The target is the cytoplasmic polyadenylation element-binding protein ZZ domain-containing protein of Gryllus longicercus.

Target sequence: MCWDSKVIPKSKKPLLTPINCAVQVIPWLLSDSNFIKSTSQNLDPQKTVFVGALHGMLNAEGLAKIMNDLFDGVVYAGIDTDKYKYPIGSGRVTFNNSRSYLRAVAAAFIEIKTMKFTKKVQVDPYLEDSLCSACNVQQGPYFCRELVCFRYYCHSCWHWHHSLDSMQSHKPMMRNAKGVGNSGSGSGGLMLVSNHSRSGN

Starting minibinder sequence: GITIRKDKDNNIYIPLDESEMSMSLDELIERIREGLKRFKKETGIITEEQIEQIVEQIREILKEYREKGAKELNFLVRLKNNNQ

Folding the sequences together gives this model.
């Protein structure tokens, strides 16, 4: 149920009720999609995380503040948009140091609670094209996010390295070159040259 | 005119470009209302009551953003705002 500010009887001053307030209007500026802490021209993809399941009300400055409060060292946040410049629920955050970056990746998920929404946000490493770290010969499209590994593997080396019982629970992540795999897509941002795919959900 | 779109989840998108943002507030609001009425007729996913709720929220937002000199502004309208 929506509150009508034009007609408010004194005895009927409203509490917000969800039945009549079935609509929520969210403004979006182009500047809401990017936040840069400094004029740095180079953002390190190896210190960049992909963030998914973002609420549509969260802008880049808000994302930067939240991630900086939790992990420190944020220098860039970007919200992915569609061709009409509307947020699509994903974004990226770049840190200025490896410690902050690895803490964010290790958290894997964060819960954002505000007065207007609660959302569980996923935090993934930003993936690049890379050679297999084990063989150094084949392309390594399979990334293991576990800190004991934290490497790219080809298919054969993934299987071999993860044959140990203690590593069988590790799940490979792939850069989403075809719209399949994790929810990271490697394009966008003011100063990133990036191949990280996104899943667009 | 103002092109109003929806996605498969019935989120509604109302873009205002620089020409629309340069109109008087009252003229712009009426143009948005007319656009929403056409959208209601074409899609059936909103009611007249919801149109007025959308317009009222847009009017208040526009007062703020026009004072800040915004030259374009996009609106996303969610029909089930209390569920998540």
């Amino acid at each position: 149920m929506c509150w009508d500010s034009k007609v408010i009887p004194k005895s009927k001053k409203p509490l917000l009720t969800p039945i009549n307030c079935a609509v929520q209007v969210i403004p979006w500026l182009l500047s809401d999609s990017n936040f840069i802490k400094s004029t740095s021209q180079n953002l390190d993809p190896q210190k960049t995380v992909f963030v998914g399941a973002l609420h549509g009300m969260l802008n880049a400055e808000g994302l930067a503040k939240i991630m900086n409060d939790l992990f420190d060292g944020v220098v860039y946040a970007g919200i992915d948009t569609d061709k009409y410049k509307y947020p699509i629920g994903s974004g990226r955050v770049t840190f200025n140091n490896s410690r902050s970056y690895l803490r964010a990746v290790a958290a894997a998920f964060i819960e954002i609670k505000t007065m207007k929404f609660t959302k569980k946000v996923q935090v993934d490493p930003y993936l690049e094209d890379s050679l297999c770290s084990a063989c150094n010969v084949q392309q390594g499209p399979y990334f293991c996010r576990e800190l004991v590994c934290f490497r790219y593997y080809c298919h054969s080396c993934w299987h071999w390295h993860h044959s140990l019982d203690s590593m069988q629970s590790h799940k490979p992540m792939m850069r989403n070159a075809k719209g399949v795999g994790n929810s990271g897509s490697g394009s966008g941002g003011l100063m990133l040259v990036s191949n990280h795919s996104r899943s667009g959900n | 005119g103002i092109t109003i779109r929806k996605d498969k989840d019935n989120n509604i998108y109302i873009p205002l470009d620089e020409s629309e943002m340069s109109m008087s507030l009252d003229e712009l609001i009426e143009r948005i209302r007319e656009g929403l009425k056409r959208f209601k007729k074409e899609t059936g996913i909103i009611t007249e009551e919801q149109i007025e709720q959308i317009v009222e929220q847009i009017r208040e937002i526009l007062k703020e953003y026009r004072e800040k000199g915004a030259k374009e502004l996009n609106f996303l309208v969610r029909l089930k705002n209390n569920n998540q």

Every structure and outcome here is computed, so each verdict on affinity is a prediction and none is a laboratory measurement.

## Positions 49 and 74

What happens when the binder has aspartate in place of Glu49 and glutamate in place of Asn74? Predicted affinity falls, and the starting design stays. Glu49 has no steady target contact, whereas Asn74 hydrogen-bonds backbone to backbone with the target's Trp28 and lies against its Trp28 and Tyr86. A negative charge may suit that aromatic patch poorly, but the mutant has no reliable pose, and either mutation could be responsible.

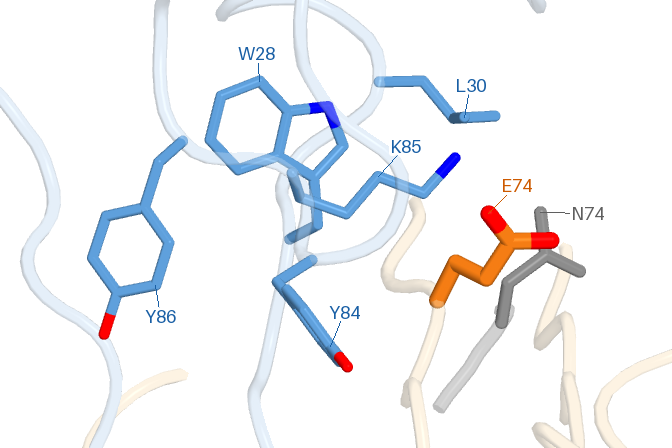
Glutamate in place of Asn74 near target Trp28 and Tyr86, with the old side chain gray, the new one orange and target residues blue. Only one of the repeated predictions is pictured each time, with dashes for its possible hydrogen bonds; some don't hold up in repeat predictions, and the text doesn't count them.

## Positions 13 and 65

How does the binder fare with phenylalanine in place of Tyr13 and lysine in place of Tyr65? Predicted affinity barely moves, and neither is kept. The pose shifts: Phe13 still meets the target's Tyr86, adding a hydrogen bond through its backbone and a contact with target Pro87. Lys65 retains the target's Pro27 but loses its Leu29. Gains and losses may cancel.

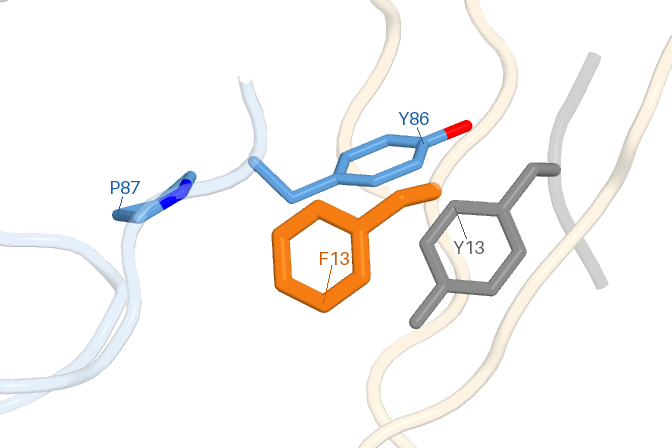
Phenylalanine in place of Tyr13, with target Tyr86 and Pro87.

## Positions 50 and 74

What about methionine in place of Gln50 and valine in place of Asn74? Predicted affinity rises, making this the best design so far. Gln50 touches the target's Val23; Met50 reaches its Ala22 too, and binder Gln53 gains a hydrogen bond to that alanine's backbone. Val74 keeps the asparagine's contacts, and valine generally favors strands. Both nonpolar side chains plausibly suit their hydrophobic neighbors, though the credit cannot be divided.

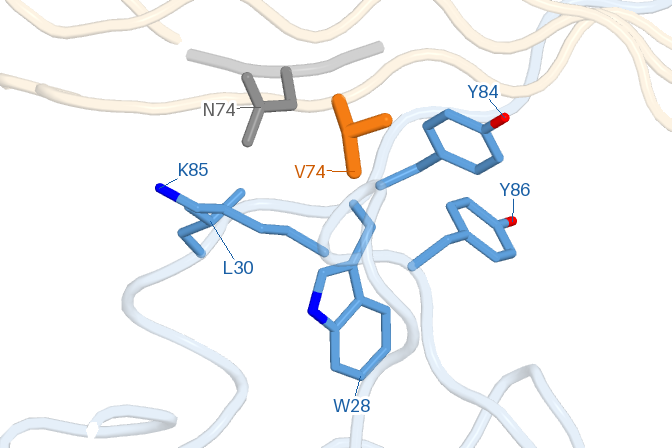
Valine in place of Asn74, with target Trp28, Leu30 and Tyr86.

## Positions 13 and 54

What follows from isoleucine in place of Tyr13 and glycine in place of Ile54? Predicted affinity stays about level, and the mutant is set aside. Tyr13 rests on the target's Tyr86 and Ile54 on its Val23, while their replacements only graze the target. Binder Val77 picks up target Val25, which may compensate, but the contacts do not fully explain this tolerance.

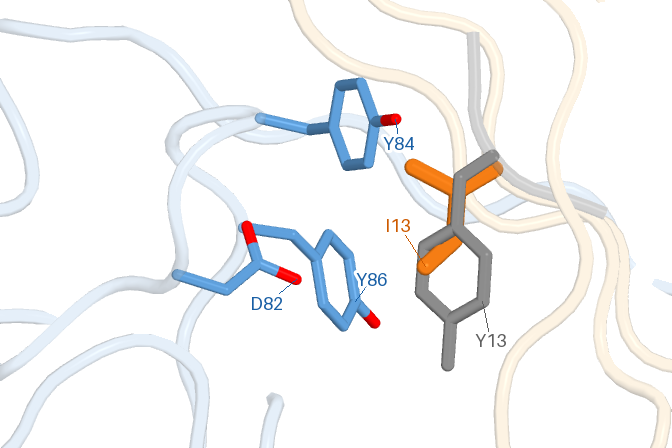
Isoleucine in place of Tyr13, with target Asp82, Tyr84 and Tyr86.

## Position 74

What does phenylalanine in place of Val74 do? It lowers predicted affinity, so valine stays. The ring preserves the backbone bond to the target's Trp28 and the packing against its Trp28 and Tyr86, even adding target Lys85. More contact is not necessarily better: a compact, branched side chain may fit this strand position more comfortably.

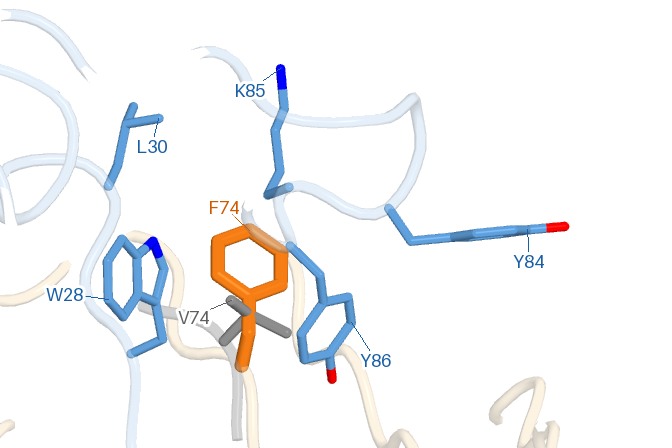
Phenylalanine in place of Val74, with target Trp28, Lys85 and Tyr86.

## Position 78

And isoleucine in place of Arg78? Predicted affinity drops, and arginine is retained. Both residues make the same backbone bond with the target's Gln24. Elsewhere, binder Val74 loses its packing on target Trp28 while other contacts form. The cost may be indirect, since nothing changes in the contacts of position 78 itself.

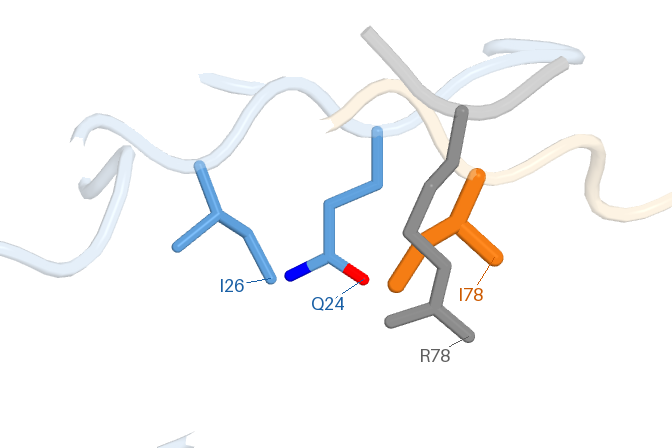
Isoleucine in place of Arg78, with target Gln24 and Ile26.

## Position 76

How does lysine in place of Leu76 compare with the best design so far? This mutant has higher predicted affinity and takes over. Like leucine, lysine pairs its backbone with the target's Ile26 and leans on its Tyr86, and binder Arg78 now packs against Ile26 too. Lysine's long carbon chain can lie along an aromatic ring while its charge stays in water, which may explain the gain.

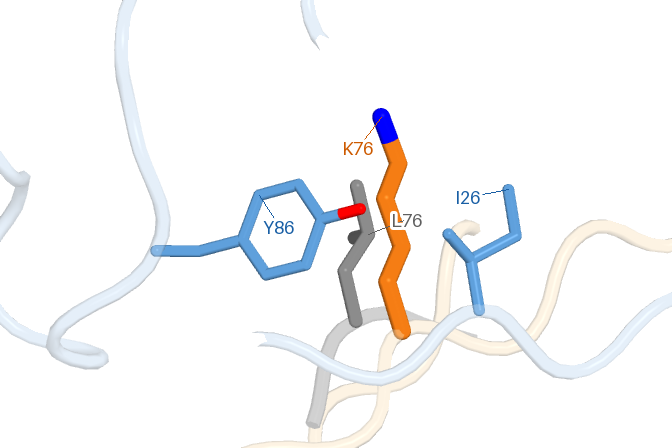
Lysine in place of Leu76, with target Ile26 and Tyr86.

## Positions 73 and 77

What comes of methionine in place of Leu73 and isoleucine in place of Val77? There is no real change in predicted affinity, and neither is adopted. Met73 sits on the target's Leu29 as leucine does. Val77 touches the target's Val23 and Val25, and Ile77 only Val23. These swaps preserve hydrophobic character, which may be what matters here.

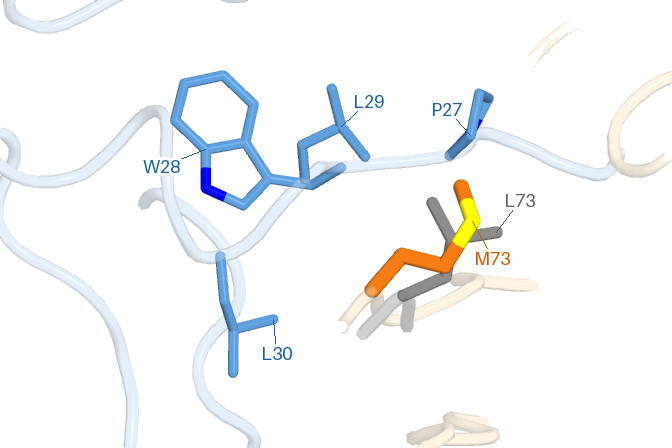
Methionine in place of Leu73, with target Pro27, Trp28, Leu29 and Leu30.

## Positions 15 and 64

Now take leucine in place of Pro15 and isoleucine in place of Glu64: what is the result? Up goes predicted affinity, and both are carried forward. Neither original residue contacts the target steadily, nor does Ile64, and Leu15 merely brushes the target's Tyr84. The contacts explain little. Replacing proline, which lacks a backbone amide hydrogen, might steady the binder's second strand, but neither mutation is tested alone.

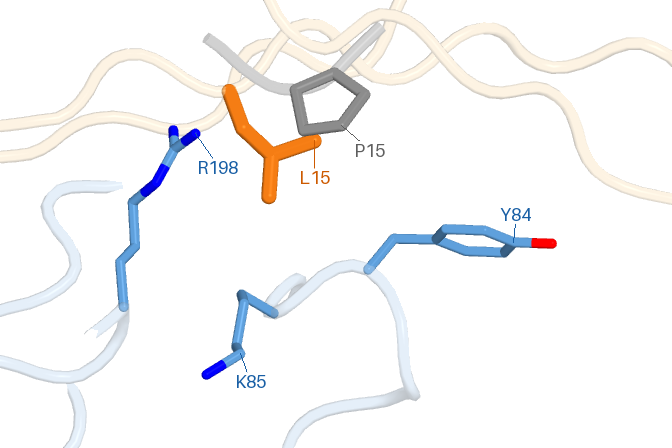
Leucine in place of Pro15, with target Tyr84, Lys85 and Arg198.

## Position 77

What does isoleucine in place of Val77 do by itself? It leaves predicted affinity about where it is, so valine remains. This time isoleucine holds the target's Val25 and gives up its Val23, while binder Leu15 gains target Leu30. Either branched side chain seems adequate for this hydrophobic spot.

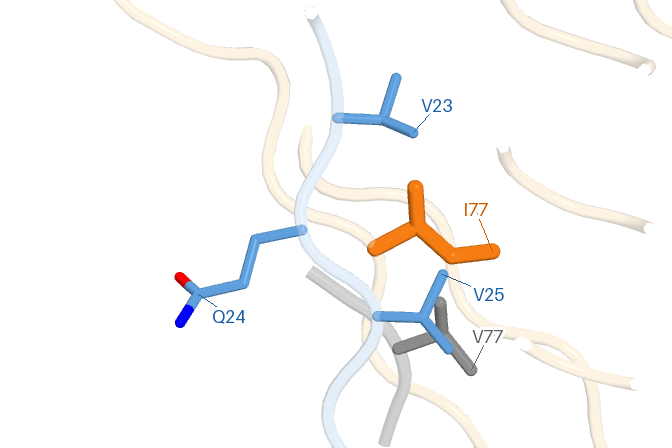
Isoleucine in place of Val77, with target Val23, Gln24 and Val25.

## Positions 5 and 80

Where do aspartate in place of Arg5 and leucine in place of Lys80 lead? Predicted affinity rises, giving a new best design so far. Arg5 only packs on the target's Tyr84, whereas Asp5 also hydrogen-bonds to it. Leu80 keeps lysine's backbone bond and packing with the target's Ala22 and spreads onto its Val23 and Gln24. Either the polar bond or the broader nonpolar contact could contribute.

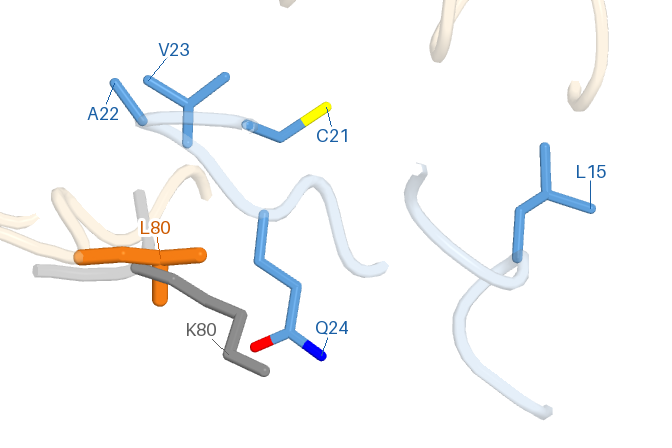
Leucine in place of Lys80, with target Ala22, Val23 and Gln24.

## Positions 52 and 78

What is the effect of aspartate in place of Glu52 with isoleucine in place of Arg78? Predicted affinity is essentially unchanged, and both are left behind. Position 52 has no steady target contact either way. Arg78 by now makes an additional hydrogen bond to the target's Gln24 and packs on its Ile26; isoleucine keeps only the backbone bond. Since the same swap was costly earlier, arginine's value seems to depend on the surrounding sequence.

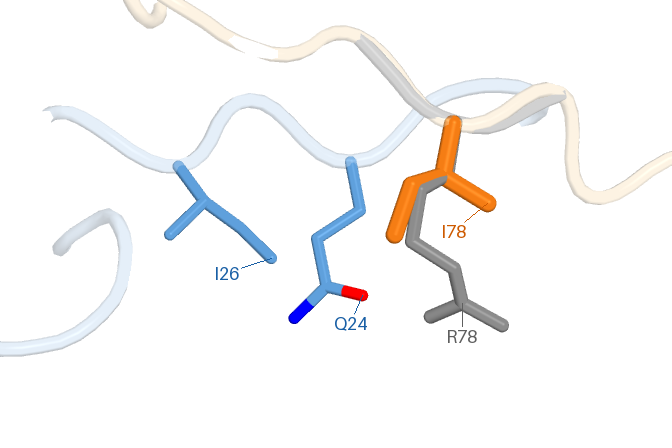
Isoleucine in place of Arg78 near target Gln24 and Ile26, with the old binder laid onto the new pose.

## Positions 5 and 15

How about tyrosine in place of Asp5 and tryptophan in place of Leu15? Predicted affinity falls steeply, and the mutant is dropped. Tyr5 touches the target's Tyr84 but lacks aspartate's hydrogen bond. Leu15 by now packs on that same target residue, while Trp15 meets target Leu30 instead. Two large rings may be too much around Tyr84, though their separate costs are unknown.

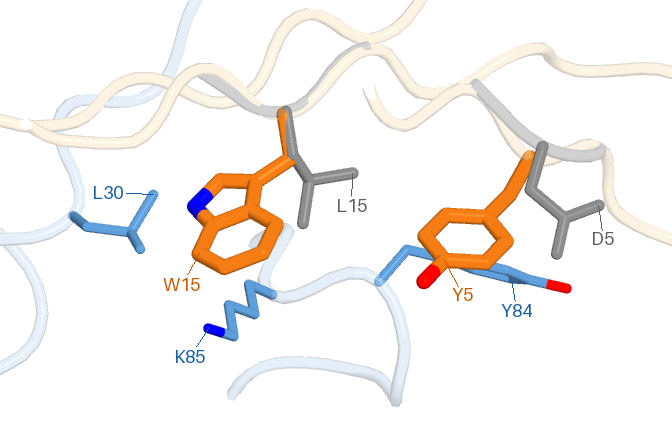
Tyrosine in place of Asp5 and tryptophan in place of Leu15 near target Leu30, Tyr84 and Lys85, with the old binder laid onto the new pose.

## Positions 13 and 80

What changes with tryptophan in place of Tyr13 and glutamine in place of Leu80? Predicted affinity holds roughly steady, so the best design so far stands. Trp13 covers the target's Tyr84 and Tyr86, as tyrosine does. Gln80 keeps the backbone bond and packing with the target's Ala22 but loses its Val23 and Gln24. Leucine's extra reach may be dispensable, unless tryptophan offsets the loss.

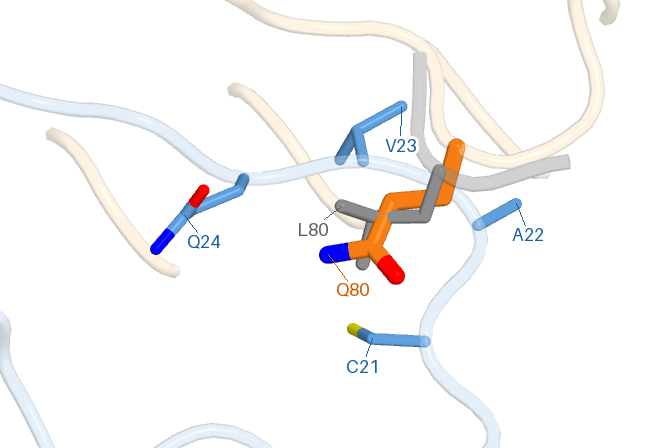
Glutamine in place of Leu80, with target Ala22, Val23 and Gln24.

## Position 75

What happens with aspartate in place of Phe75? A large fall in predicted affinity follows, and phenylalanine stays. Its ring lies against the target's Val25 and Pro27, in the middle of the paired strands, whereas the mutant cannot be placed on the target with confidence. Aspartate probably both removes hydrophobic packing and puts a charge where water is scarce.

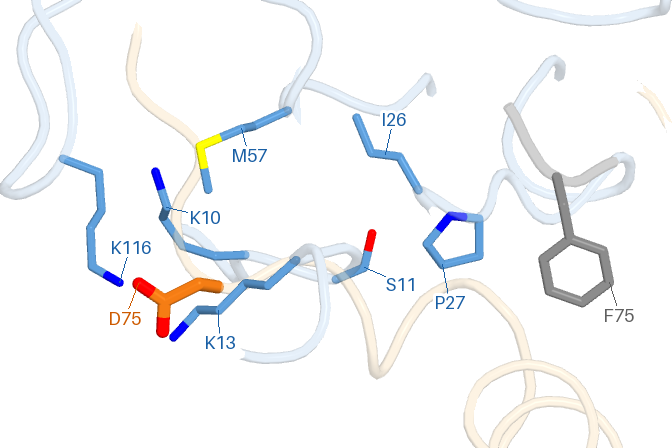
Aspartate in place of Phe75 near target Ile26 and Pro27, with the mutant laid onto the earlier design's pose.

## Positions 13 and 15

And leucine in place of Tyr13 with isoleucine in place of Leu15? Predicted affinity declines, and neither is kept. Position 13 still meets the target's Tyr84 and Tyr86, and position 15 its Tyr84, so the contacts give no clear reason. Position 13 has tolerated a nonaromatic residue before, which suggests, without proving, that side-chain shape at 15 matters.

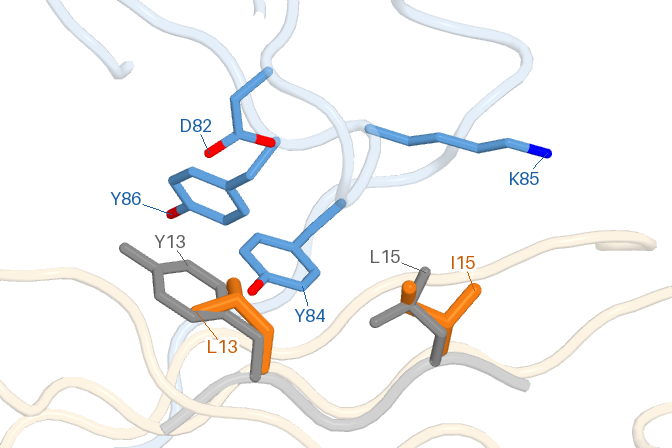
Leucine in place of Tyr13 and isoleucine in place of Leu15, with target Tyr84 and Tyr86.

## What the target asks of a binder

The best design overall carries Asp5, Leu15, Met50, Ile64, Val74, Lys76 and Leu80. Its predicted affinity is far above that of the start, and its interface is modelled with confidence.

Final sequence: GITIDKDKDNNIYILLDESEMSMSLDELIERIREGLKRFKKETGIITEEMIEQIVEQIREILKIYREKGAKELVFKVRLLNNNQ

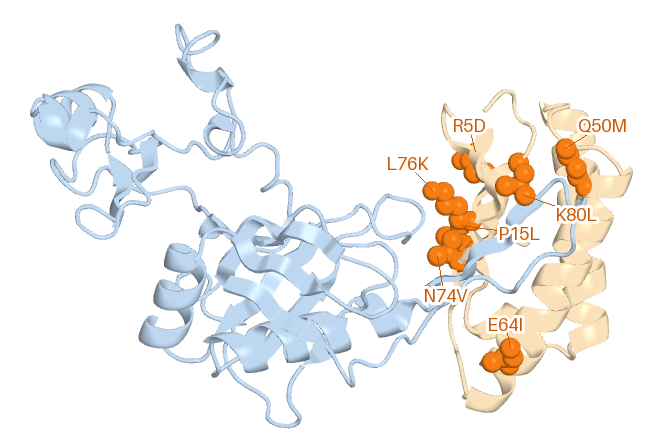
The final complex, with the target pale blue, the binder pale orange and side chains that differ from the start as orange spheres.

The predictions favor a binder that pairs a strand with the target's, using backbone bonds from binder positions 72, 74, 76, 78 and 80 to target Leu30, Trp28, Ile26, Gln24 and Ala22. They favor nonpolar cover for the target's Val23, Val25, Pro27 and Leu29, with Phe75 the clearest requirement, supported by Leu73, Val77 and the third helix's Met50 and Ile61. That helix's Gln53 and Gln57 add hydrogen bonds to the target backbone.

Beside the target's Trp28 and Tyr86, the predictions prefer compact valine at binder position 74 and lysine at 76. Around target Tyr84 they favor a hydrogen-bonding aspartate at binder position 5 and leucine at 15, although each arrived with a partner mutation. Arginine is the safer choice at 78, while positions 13, 77 and 80 look more forgiving. The predictions argue against aspartate at 75 and phenylalanine at 74 and, on evidence from paired mutations only, against glutamate at 74, isoleucine at 15 and large rings at 5 and 15.